# Side-chain changes in a nanobody against a DUF1795 protein

The target was a DUF1795 domain-containing protein from Pseudomonadota.

Target sequence: MRQRYFLIEPQYSDPDTFCHFTVGSDRVRASIHIYAKIPMLLGAVSALEAESLSEESPPVDERCRAKDDEIFDFQLTVMPHEEGKRVLRFSIFQDWLDDGAPFRADIRFHLNPDDAAQFAKELKAWCSKPLYAFVWKGD

Starting nanobody, numbered sequentially along the chain: QVQLQESGGGLVQAGGSLRLSCKASGIILSIHITTWYRQAPGKERELVALIFSDGDTITVDSVKGRFTISRDNVQNTVYLEMNNLKPEDTAVYYCNAYDRDTFVHYWGQGTQVTVSS

This is the structural model for those sequences.
Amino acid sequence: MRQRYFLIEPQYSDPDTFCHFTVGSDRVRASIHIYAKIPMLLGAVSALEAESLSEESPPVDERCRAKDDEIFDFQLTVMPHEEGKRVLRFSIFQDWLDDGAPFRADIRFHLNPDDAAQFAKELKAWCSKPLYAFVWKGD
Amino acid sequence: QVQLQESGGGLVQAGGSLRLSCKASGIILSIHITTWYRQAPGKERELVALIFSDGDTITVDSVKGRFTISRDNVQNTVYLEMNNLKPEDTAVYYCNAYDRDTFVHYWGQGTQVTVSS
């Protein structure tokens, strides 16, 4: 893969707002529009700032229900280290829509320590003032 | 002092083409992430395309295949080439430069694009 990227596009400047999450590369992309509580992403920041090598974070978990039978789900989990790298897990699930096209994606980025630290710093800064898109690239 | 200046907007017929420019002074765009946003009347500002410092690009699905972002490092300018324009592309287009080390965003004042049917 040439590049790995993560985007968050908030609809409004409020800390709770619909967001368009995109995870992927120029070859593979998963995205979801979901109501998100932006400050909850600081859970991933805290997990990356912690130096635990063996435990995964609780997922940073955004869900909404468009109707009683439709579920939209985005999760970001900081996984245990693998061979000295931090592992970010992105889980996207979109259940049944009117057009009948449900999908699930599970995407993992293995980051060296410097890249993981930079991701945490950028995400932390963005969460304090989420006026514009969060844009991050790993490669 | 940092300035971003958009230009190249105007009135164009549907199916036509325009090239927007974002010229920077006071910063070097090749070490920033540069993003084009647009805002239609009564709508929220939305991301259109971006270019990373290494030259990789992302374009949103609604304009993919029609819009291309590029950068000229000598002129310190980022471009948005817009082809096969549609009335729904009518908006003010804004340039943003983001410094990943300081987390600072710089904005231009925008350029109007109007696509008539």

All structures and outcomes here came from comparing computed models, and none was measured.

## 1. Position 103

Relative to the starting design, the first reference, changing phenylalanine 103 to tyrosine was predicted to disfavor complex formation. Phe103, in CDR3, had rested against the target's helical residues Lys121, Glu122 and Ala125. The mutant could not be placed reliably on the target, so a cost for burying the added hydroxyl was only a possible explanation.

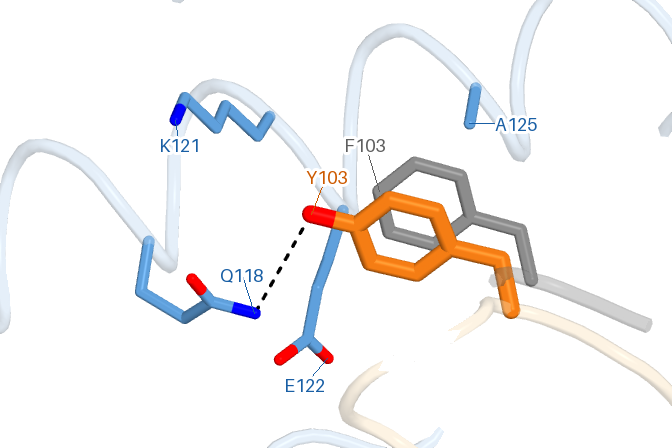
Phenylalanine 103 (gray) to tyrosine (orange), with target residues Gln118, Lys121, Glu122 and Ala125 in blue. In every panel, a dashed line is a polar contact in that particular model; only those that persist from model to model count as bonds in the text.

## 2. Positions 56 and 100

Aspartate 56 to leucine and arginine 100 to tyrosine, when placed in the reference, shifted predicted binding unfavorably. Asp56 in CDR2 had formed a salt bridge with target Lys137, and Arg100 in CDR3 another with target Glu122. Neutral side chains cannot keep such charge pairs, but no dependable complex emerged, and the cost could not be divided between the changes.

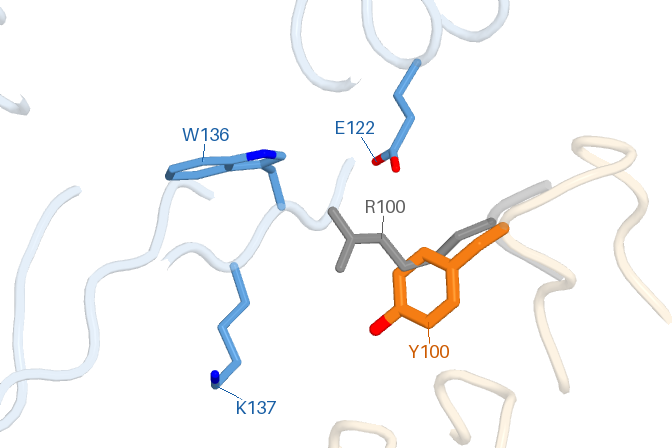
Arginine 100 to tyrosine, with target Glu122, Trp136 and Lys137.

## 3. Positions 58 and 100

With isoleucine 58 to methionine and arginine 100 to glutamate engineered into the binder, the target was expected to find it a looser partner. Met58 in CDR2 lay against target Tyr5 and Leu7, as isoleucine had. Glu100 lost arginine's backbone hydrogen bond to target Gln118 and turned the salt bridge with Glu122 into a meeting of like charges. Repulsion was a plausible cause, though it was not isolated, and binder Ile33 also lost contact with target Val135.

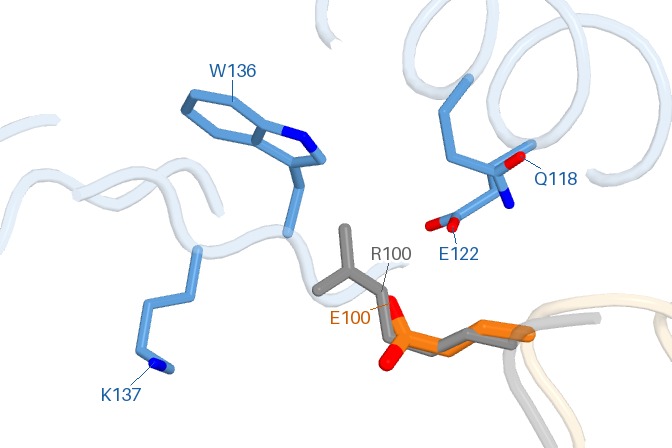
Arginine 100 to glutamate, with target Gln118, Glu122, Trp136 and Lys137.

## 4. Position 103

Applied to the reference, phenylalanine 103 to tryptophan strongly disfavored modelled binding. The larger indole may not have fitted where the phenyl ring met target Lys121, Glu122 and Ala125, although the mutant's placement was too uncertain to confirm this.

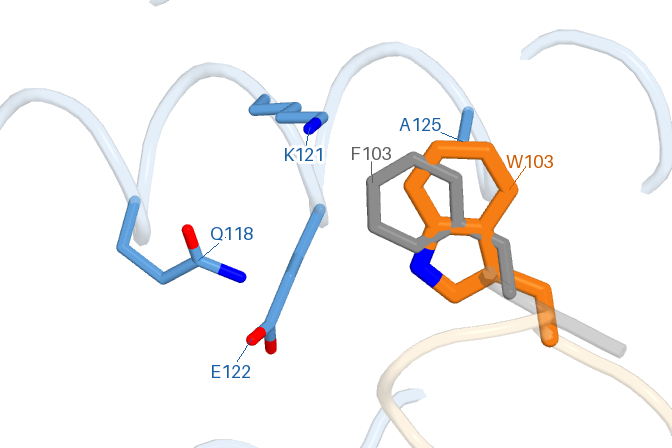
Phenylalanine 103 to tryptophan, with target Gln118, Lys121, Glu122 and Ala125.

## 5. Positions 59 and 98

Threonine 59 to glutamine with tyrosine 98 to aspartate likely disfavored complex formation, according to the prediction. Thr59 in CDR2 had only grazed target Arg29, and Tyr98 in CDR3 was equally marginal against target Glu122. An aspartate near that glutamate could have been repelled, but there was no trustworthy structure in which to check.

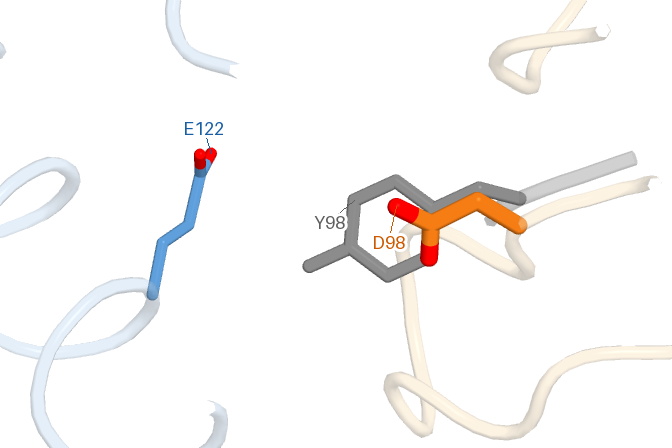
Tyrosine 98 to aspartate, with target Glu122.

## 6. Position 58

Predicted binding with isoleucine 58 to serine worsened greatly. Isoleucine had covered Tyr5 and Leu7 on a target strand, and the mutant found no well-defined position. Serine was probably too small and polar for this hydrophobic patch. The starting design remained the reference.

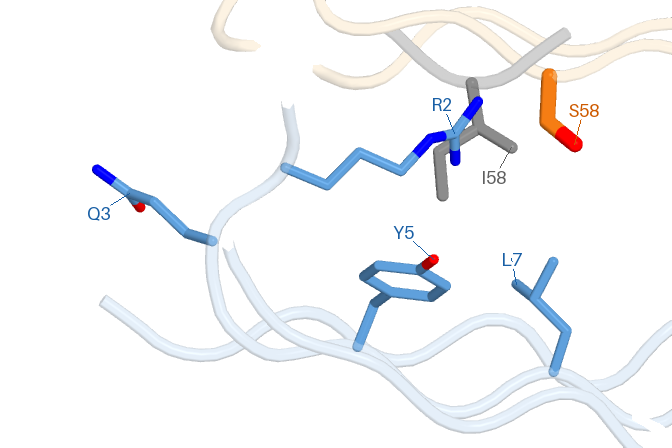
Isoleucine 58 to serine, with target Arg2, Gln3, Tyr5 and Leu7.

## 7. Position 33

Relative to the reference, isoleucine 33 to arginine seemed to favor complex formation in the models. This CDR1 residue kept its contact with target Val135 and added a hydrogen bond to that residue's backbone. Arginine plausibly suited the strand because its aliphatic stem can pack while its tip donates hydrogen bonds.

Elsewhere, binder Tyr98 gained a hydrogen bond to target Glu122, while binder Arg100 ceased to pack against that glutamate. This mutant became the reference.

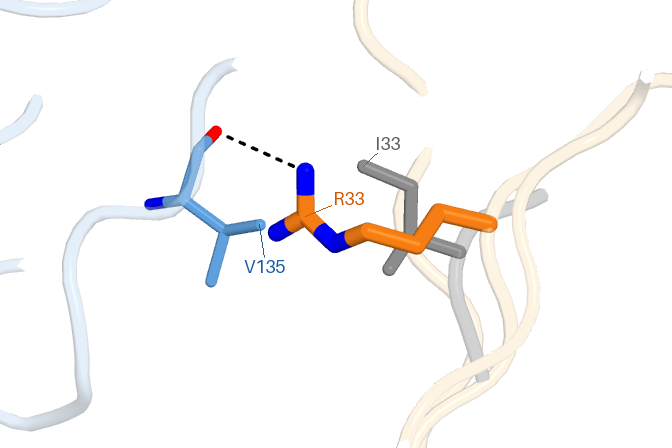
Isoleucine 33 to arginine, with target Val135.

## 8. Positions 57 and 103

Threonine 57 to isoleucine and phenylalanine 103 to tyrosine, when placed in the new reference, shifted computed binding very unfavorably. Position 57 gave up a faint contact with target Gln3, and Tyr103 kept target Glu122 and Ala125 but lost Lys121. The hydrogen bonds from binder Tyr98 and Arg100 to target Glu122 and Gln118 also disappeared, suggesting that CDR3 sat less well on the helix.

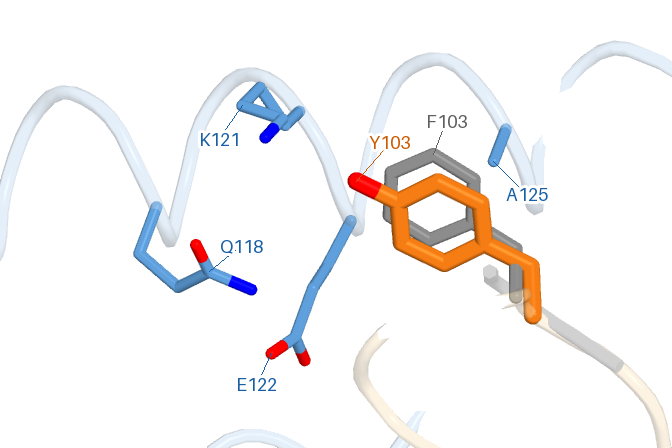
Phenylalanine 103 to tyrosine, with target Gln118, Lys121, Glu122 and Ala125.

## 9. Positions 56 and 58

With aspartate 56 to phenylalanine and isoleucine 58 to tyrosine built in, the binder was predicted to be a tighter partner. Phe56 gave up the salt bridge with target Lys137, but still lay against Gln3 and Lys137 and now reached Tyr5. Tyr58 kept target Tyr5 and Leu7 and extended to Arg29.

Broader aromatic coverage of the strands apparently outweighed the loss of both the charge pair and a contact between binder Glu44 and target Tyr12. Neither change could be credited alone, and both joined Arg33 in the reference.

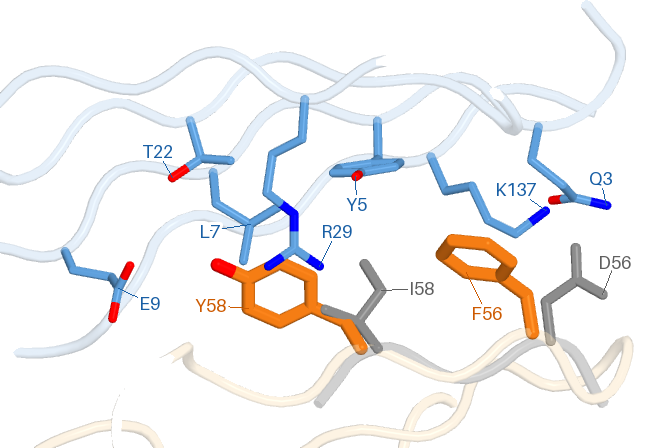
Isoleucine 58 to tyrosine and aspartate 56 to phenylalanine, with target Gln3, Tyr5, Leu7, Arg29 and Lys137.

## 10. Positions 57 and 103

Applied to this updated reference, threonine 57 to isoleucine with phenylalanine 103 to tyrosine strongly disfavored predicted binding. Neither residue at 57 engaged the target consistently. Tyr103 left target Ala125 and only brushed Lys121 and Glu122, and binder Tyr98 lost its hydrogen bond. New contacts from framework Glu44 to target Tyr12 and Ser13 evidently did not compensate.

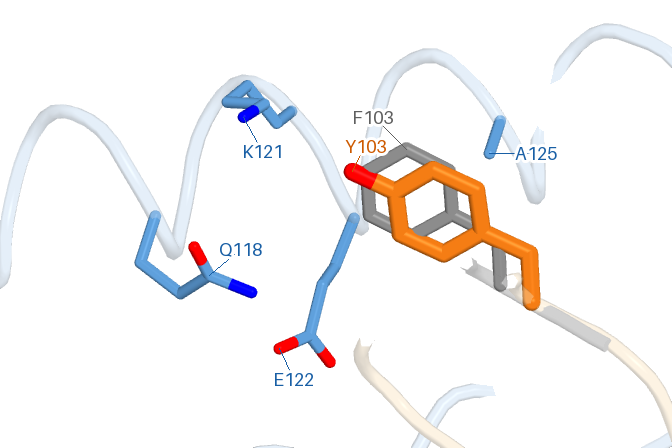
Phenylalanine 103 to tyrosine, beside target Gln118, Lys121, Glu122 and Ala125.

## 11. Positions 103 and 105

Phenylalanine 103 to tyrosine with histidine 105 to asparagine likely disfavored complex formation, by a large computed margin. Position 105 had no lasting target contact before or after. Tyr103 gained a hydrogen bond to target Gln118 but lost Ala125, and binder Tyr98 and Arg100 lost their hydrogen bonds to the helix. The new polar contact seemed a poor exchange.

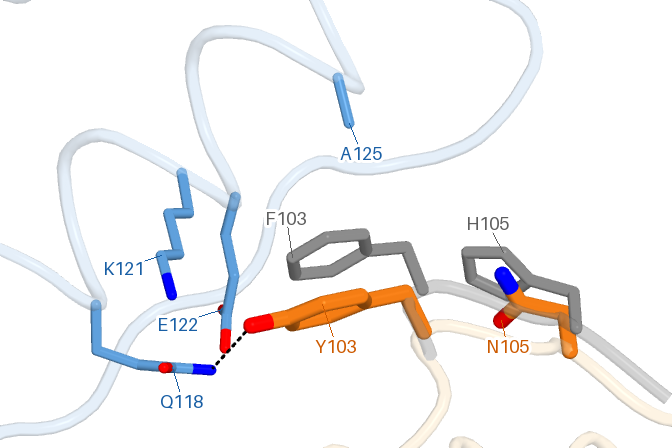
Phenylalanine 103 to tyrosine and histidine 105 to asparagine, with target Gln118, Lys121, Glu122 and Ala125.

## 12. Position 103

Modelled binding with phenylalanine 103 to tyrosine alone worsened sharply. The ring kept target Glu122 and Ala125 but lost Lys121. Binder Tyr98 and Arg100 again lost their hydrogen bonds, and framework Tyr37 no longer leaned on target Tyr132, although binder Glu44 and Arg100 gained some packing. One added hydroxyl thus appeared sufficient to unsettle other parts of this interface.

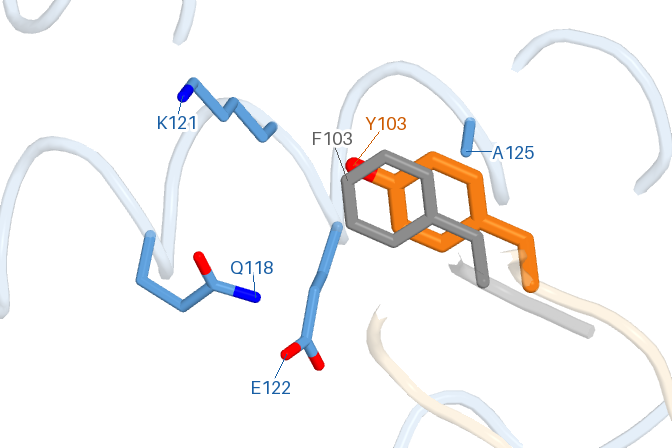
Phenylalanine 103 to tyrosine, near target Gln118, Lys121, Glu122 and Ala125.

## 13. Positions 101 and 103

Relative to the reference, aspartate 101 to tyrosine with phenylalanine 103 to tyrosine was predicted to disfavor complex formation. Asp101 had made no persistent contact, whereas Tyr101 rested on target Gln118. Tyr103 preserved the phenylalanine's contacts. The loss was milder than with Tyr103 alone, hinting at partial compensation by Tyr101, but the contacts did not explain the remaining deficit.

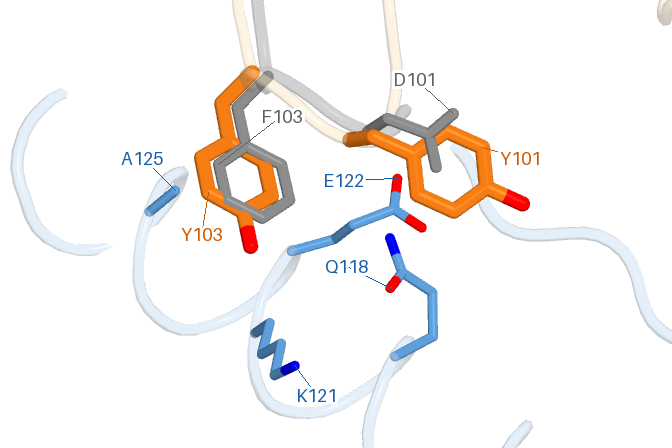
Phenylalanine 103 to tyrosine and aspartate 101 to tyrosine, with target Gln118, Lys121, Glu122 and Ala125.

## 14. Positions 53 and 103

Serine 53 to proline and phenylalanine 103 to tyrosine, when placed in the reference, left predicted binding about where it was. Tyr103 stayed against target Lys121, Glu122 and Ala125, and neither residue at 53 held a target contact. Proline seemed to offset the tyrosine's cost, perhaps by restraining CDR2, though the contacts did not show how. The reference was kept.

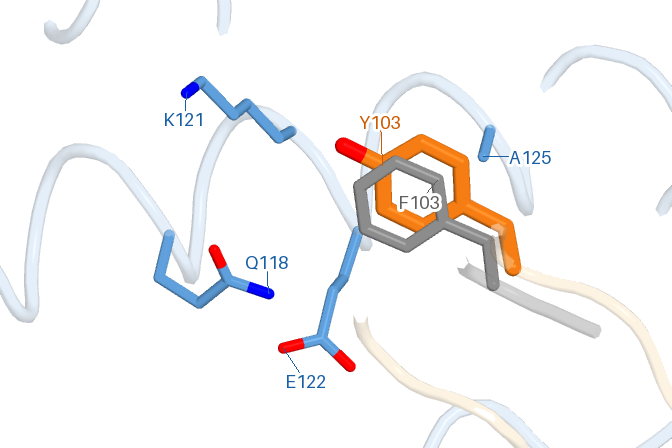
Phenylalanine 103 to tyrosine, alongside target Gln118, Lys121, Glu122 and Ala125.

## 15. Position 54

With aspartate 54 to tryptophan engineered into the binder, the target was expected to find it a much looser partner. Asp54 in CDR2 had formed a salt bridge with target Lys137, and the mutant gave no reliable complex. The lost charge, the added bulk or both may have been responsible.

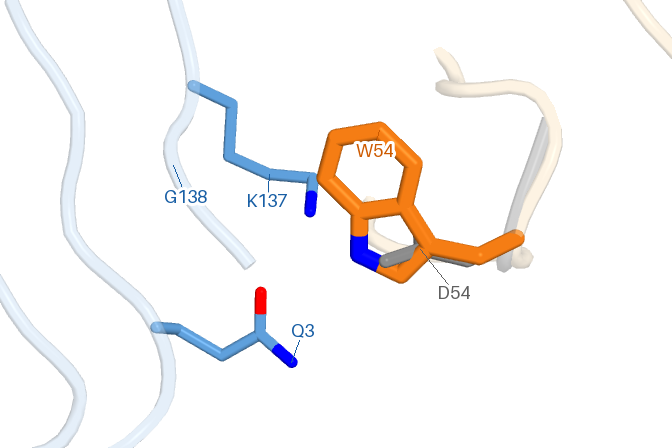
Aspartate 54 to tryptophan, overlaid on the reference's bound position, with target Gln3, Lys137 and Gly138.

## 16. Positions 52 and 56

Applied to the reference, phenylalanine 52 to leucine with phenylalanine 56 to aspartate strongly disfavored computed binding. Phe52 had covered target Val135 and Lys137, and Phe56 had covered target Gln3, Tyr5 and Lys137. Removing both rings probably thinned the packing around that lysine, but the mutant's placement was uncertain and the effects could not be separated.

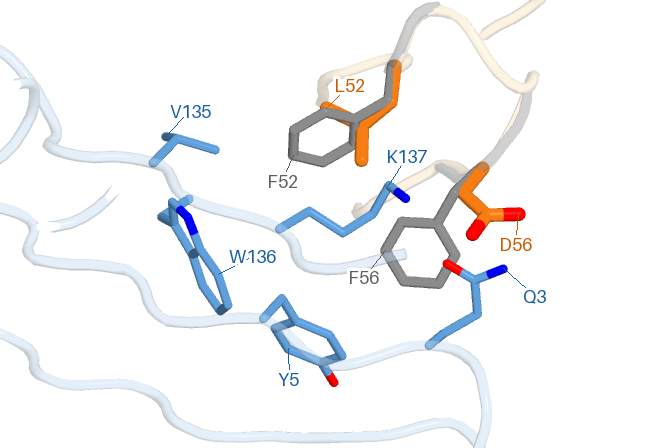
Phenylalanine 52 to leucine and phenylalanine 56 to aspartate, overlaid on the reference's bound position, with target Gln3, Tyr5, Val135 and Lys137.

## 17. Positions 50 and 103

Leucine 50 to tyrosine with phenylalanine 103 to arginine likely disfavored complex formation, and the predicted loss was large. Leu50 had touched target Val135, and Phe103 the target helix. Crowding at the first site or loss of the nonpolar ring at the second could have contributed, but no credible arrangement was available to distinguish them.

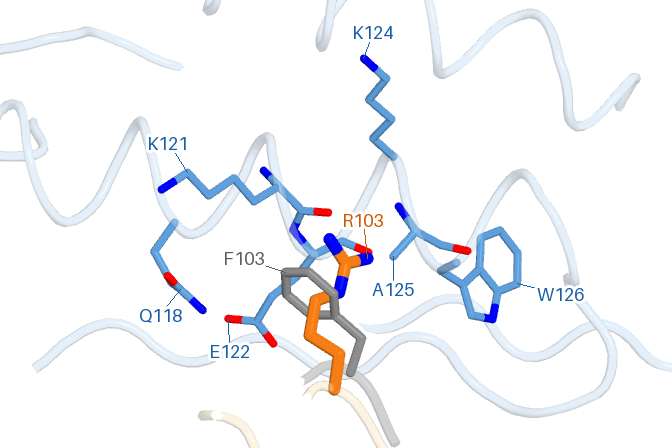
Phenylalanine 103 to arginine, overlaid on the reference's bound position, with target Gln118, Lys121, Glu122 and Ala125.

## 18. Positions 58 and 103

Predicted binding with tyrosine 58 to isoleucine and phenylalanine 103 to tyrosine worsened greatly. Ile58 kept target Tyr5 and Leu7 but fell short of Arg29. Tyr103 lost target Ala125, and binder Tyr98 lost its hydrogen bond. Because Tyr103 alone had already been very costly, this mutant said little about position 58.

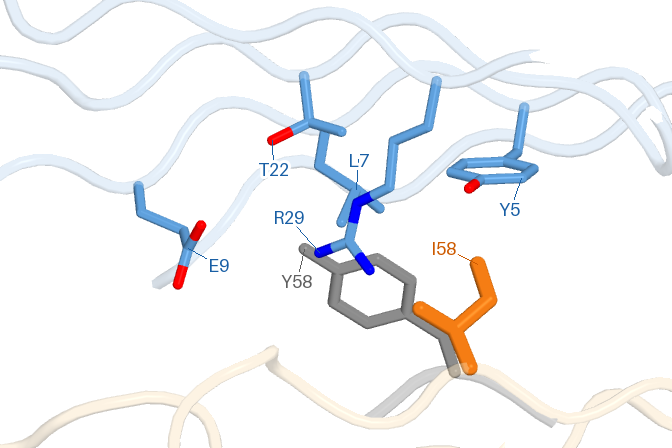
Tyrosine 58 to isoleucine, with target Tyr5, Leu7, Glu9, Thr22 and Arg29.

## What the predictions favored

The best design was mutant 9, which carried isoleucine 33 to arginine, aspartate 56 to phenylalanine and isoleucine 58 to tyrosine. It was predicted to bind far better than the start, with an interface modelled at moderate confidence.

Final sequence: QVQLQESGGGLVQAGGSLRLSCKASGIILSIHRTTWYRQAPGKERELVALIFSDGFTYTVDSVKGRFTISRDNVQNTVYLEMNNLKPEDTAVYYCNAYDRDTFVHYWGQGTQVTVSS

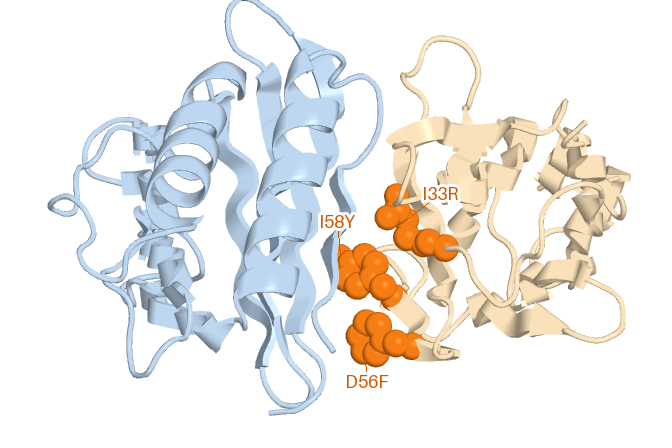
The whole final complex, with the target pale blue, the binder pale orange and the side chains that differ from the start as orange spheres.

On the target's strands, the predictions favored broad hydrophobic coverage. Binder Phe56 and Tyr58 together spanned target Tyr5 and Leu7, while binder Leu50 and Phe52 covered target Val135. Arginine at binder position 33 added a hydrogen bond to that valine's backbone without giving up packing. Binder Asp54 supplied a negative partner for target Lys137.

On the target's helix, they favored phenylalanine at binder position 103, with Tyr98 donating a hydrogen bond and Arg100 offering a positive charge to target Glu122. Framework Tyr37, Arg45, Leu47 and Trp107 met the target loop at Tyr132 and Ala133, and framework Asp61 paired with target Arg29, but these positions were never varied.

Single changes argued against serine at binder position 58, tryptophan at 54, and tryptophan or tyrosine at 103, the tyrosine breaking even only alongside Pro53. Paired changes argued more tentatively against acidic residues near target Glu122 and against removing the rings at binder positions 52 and 56. Overall, the models preferred a binder that extended its hold on the strands while preserving the CDR3 contacts with the helix.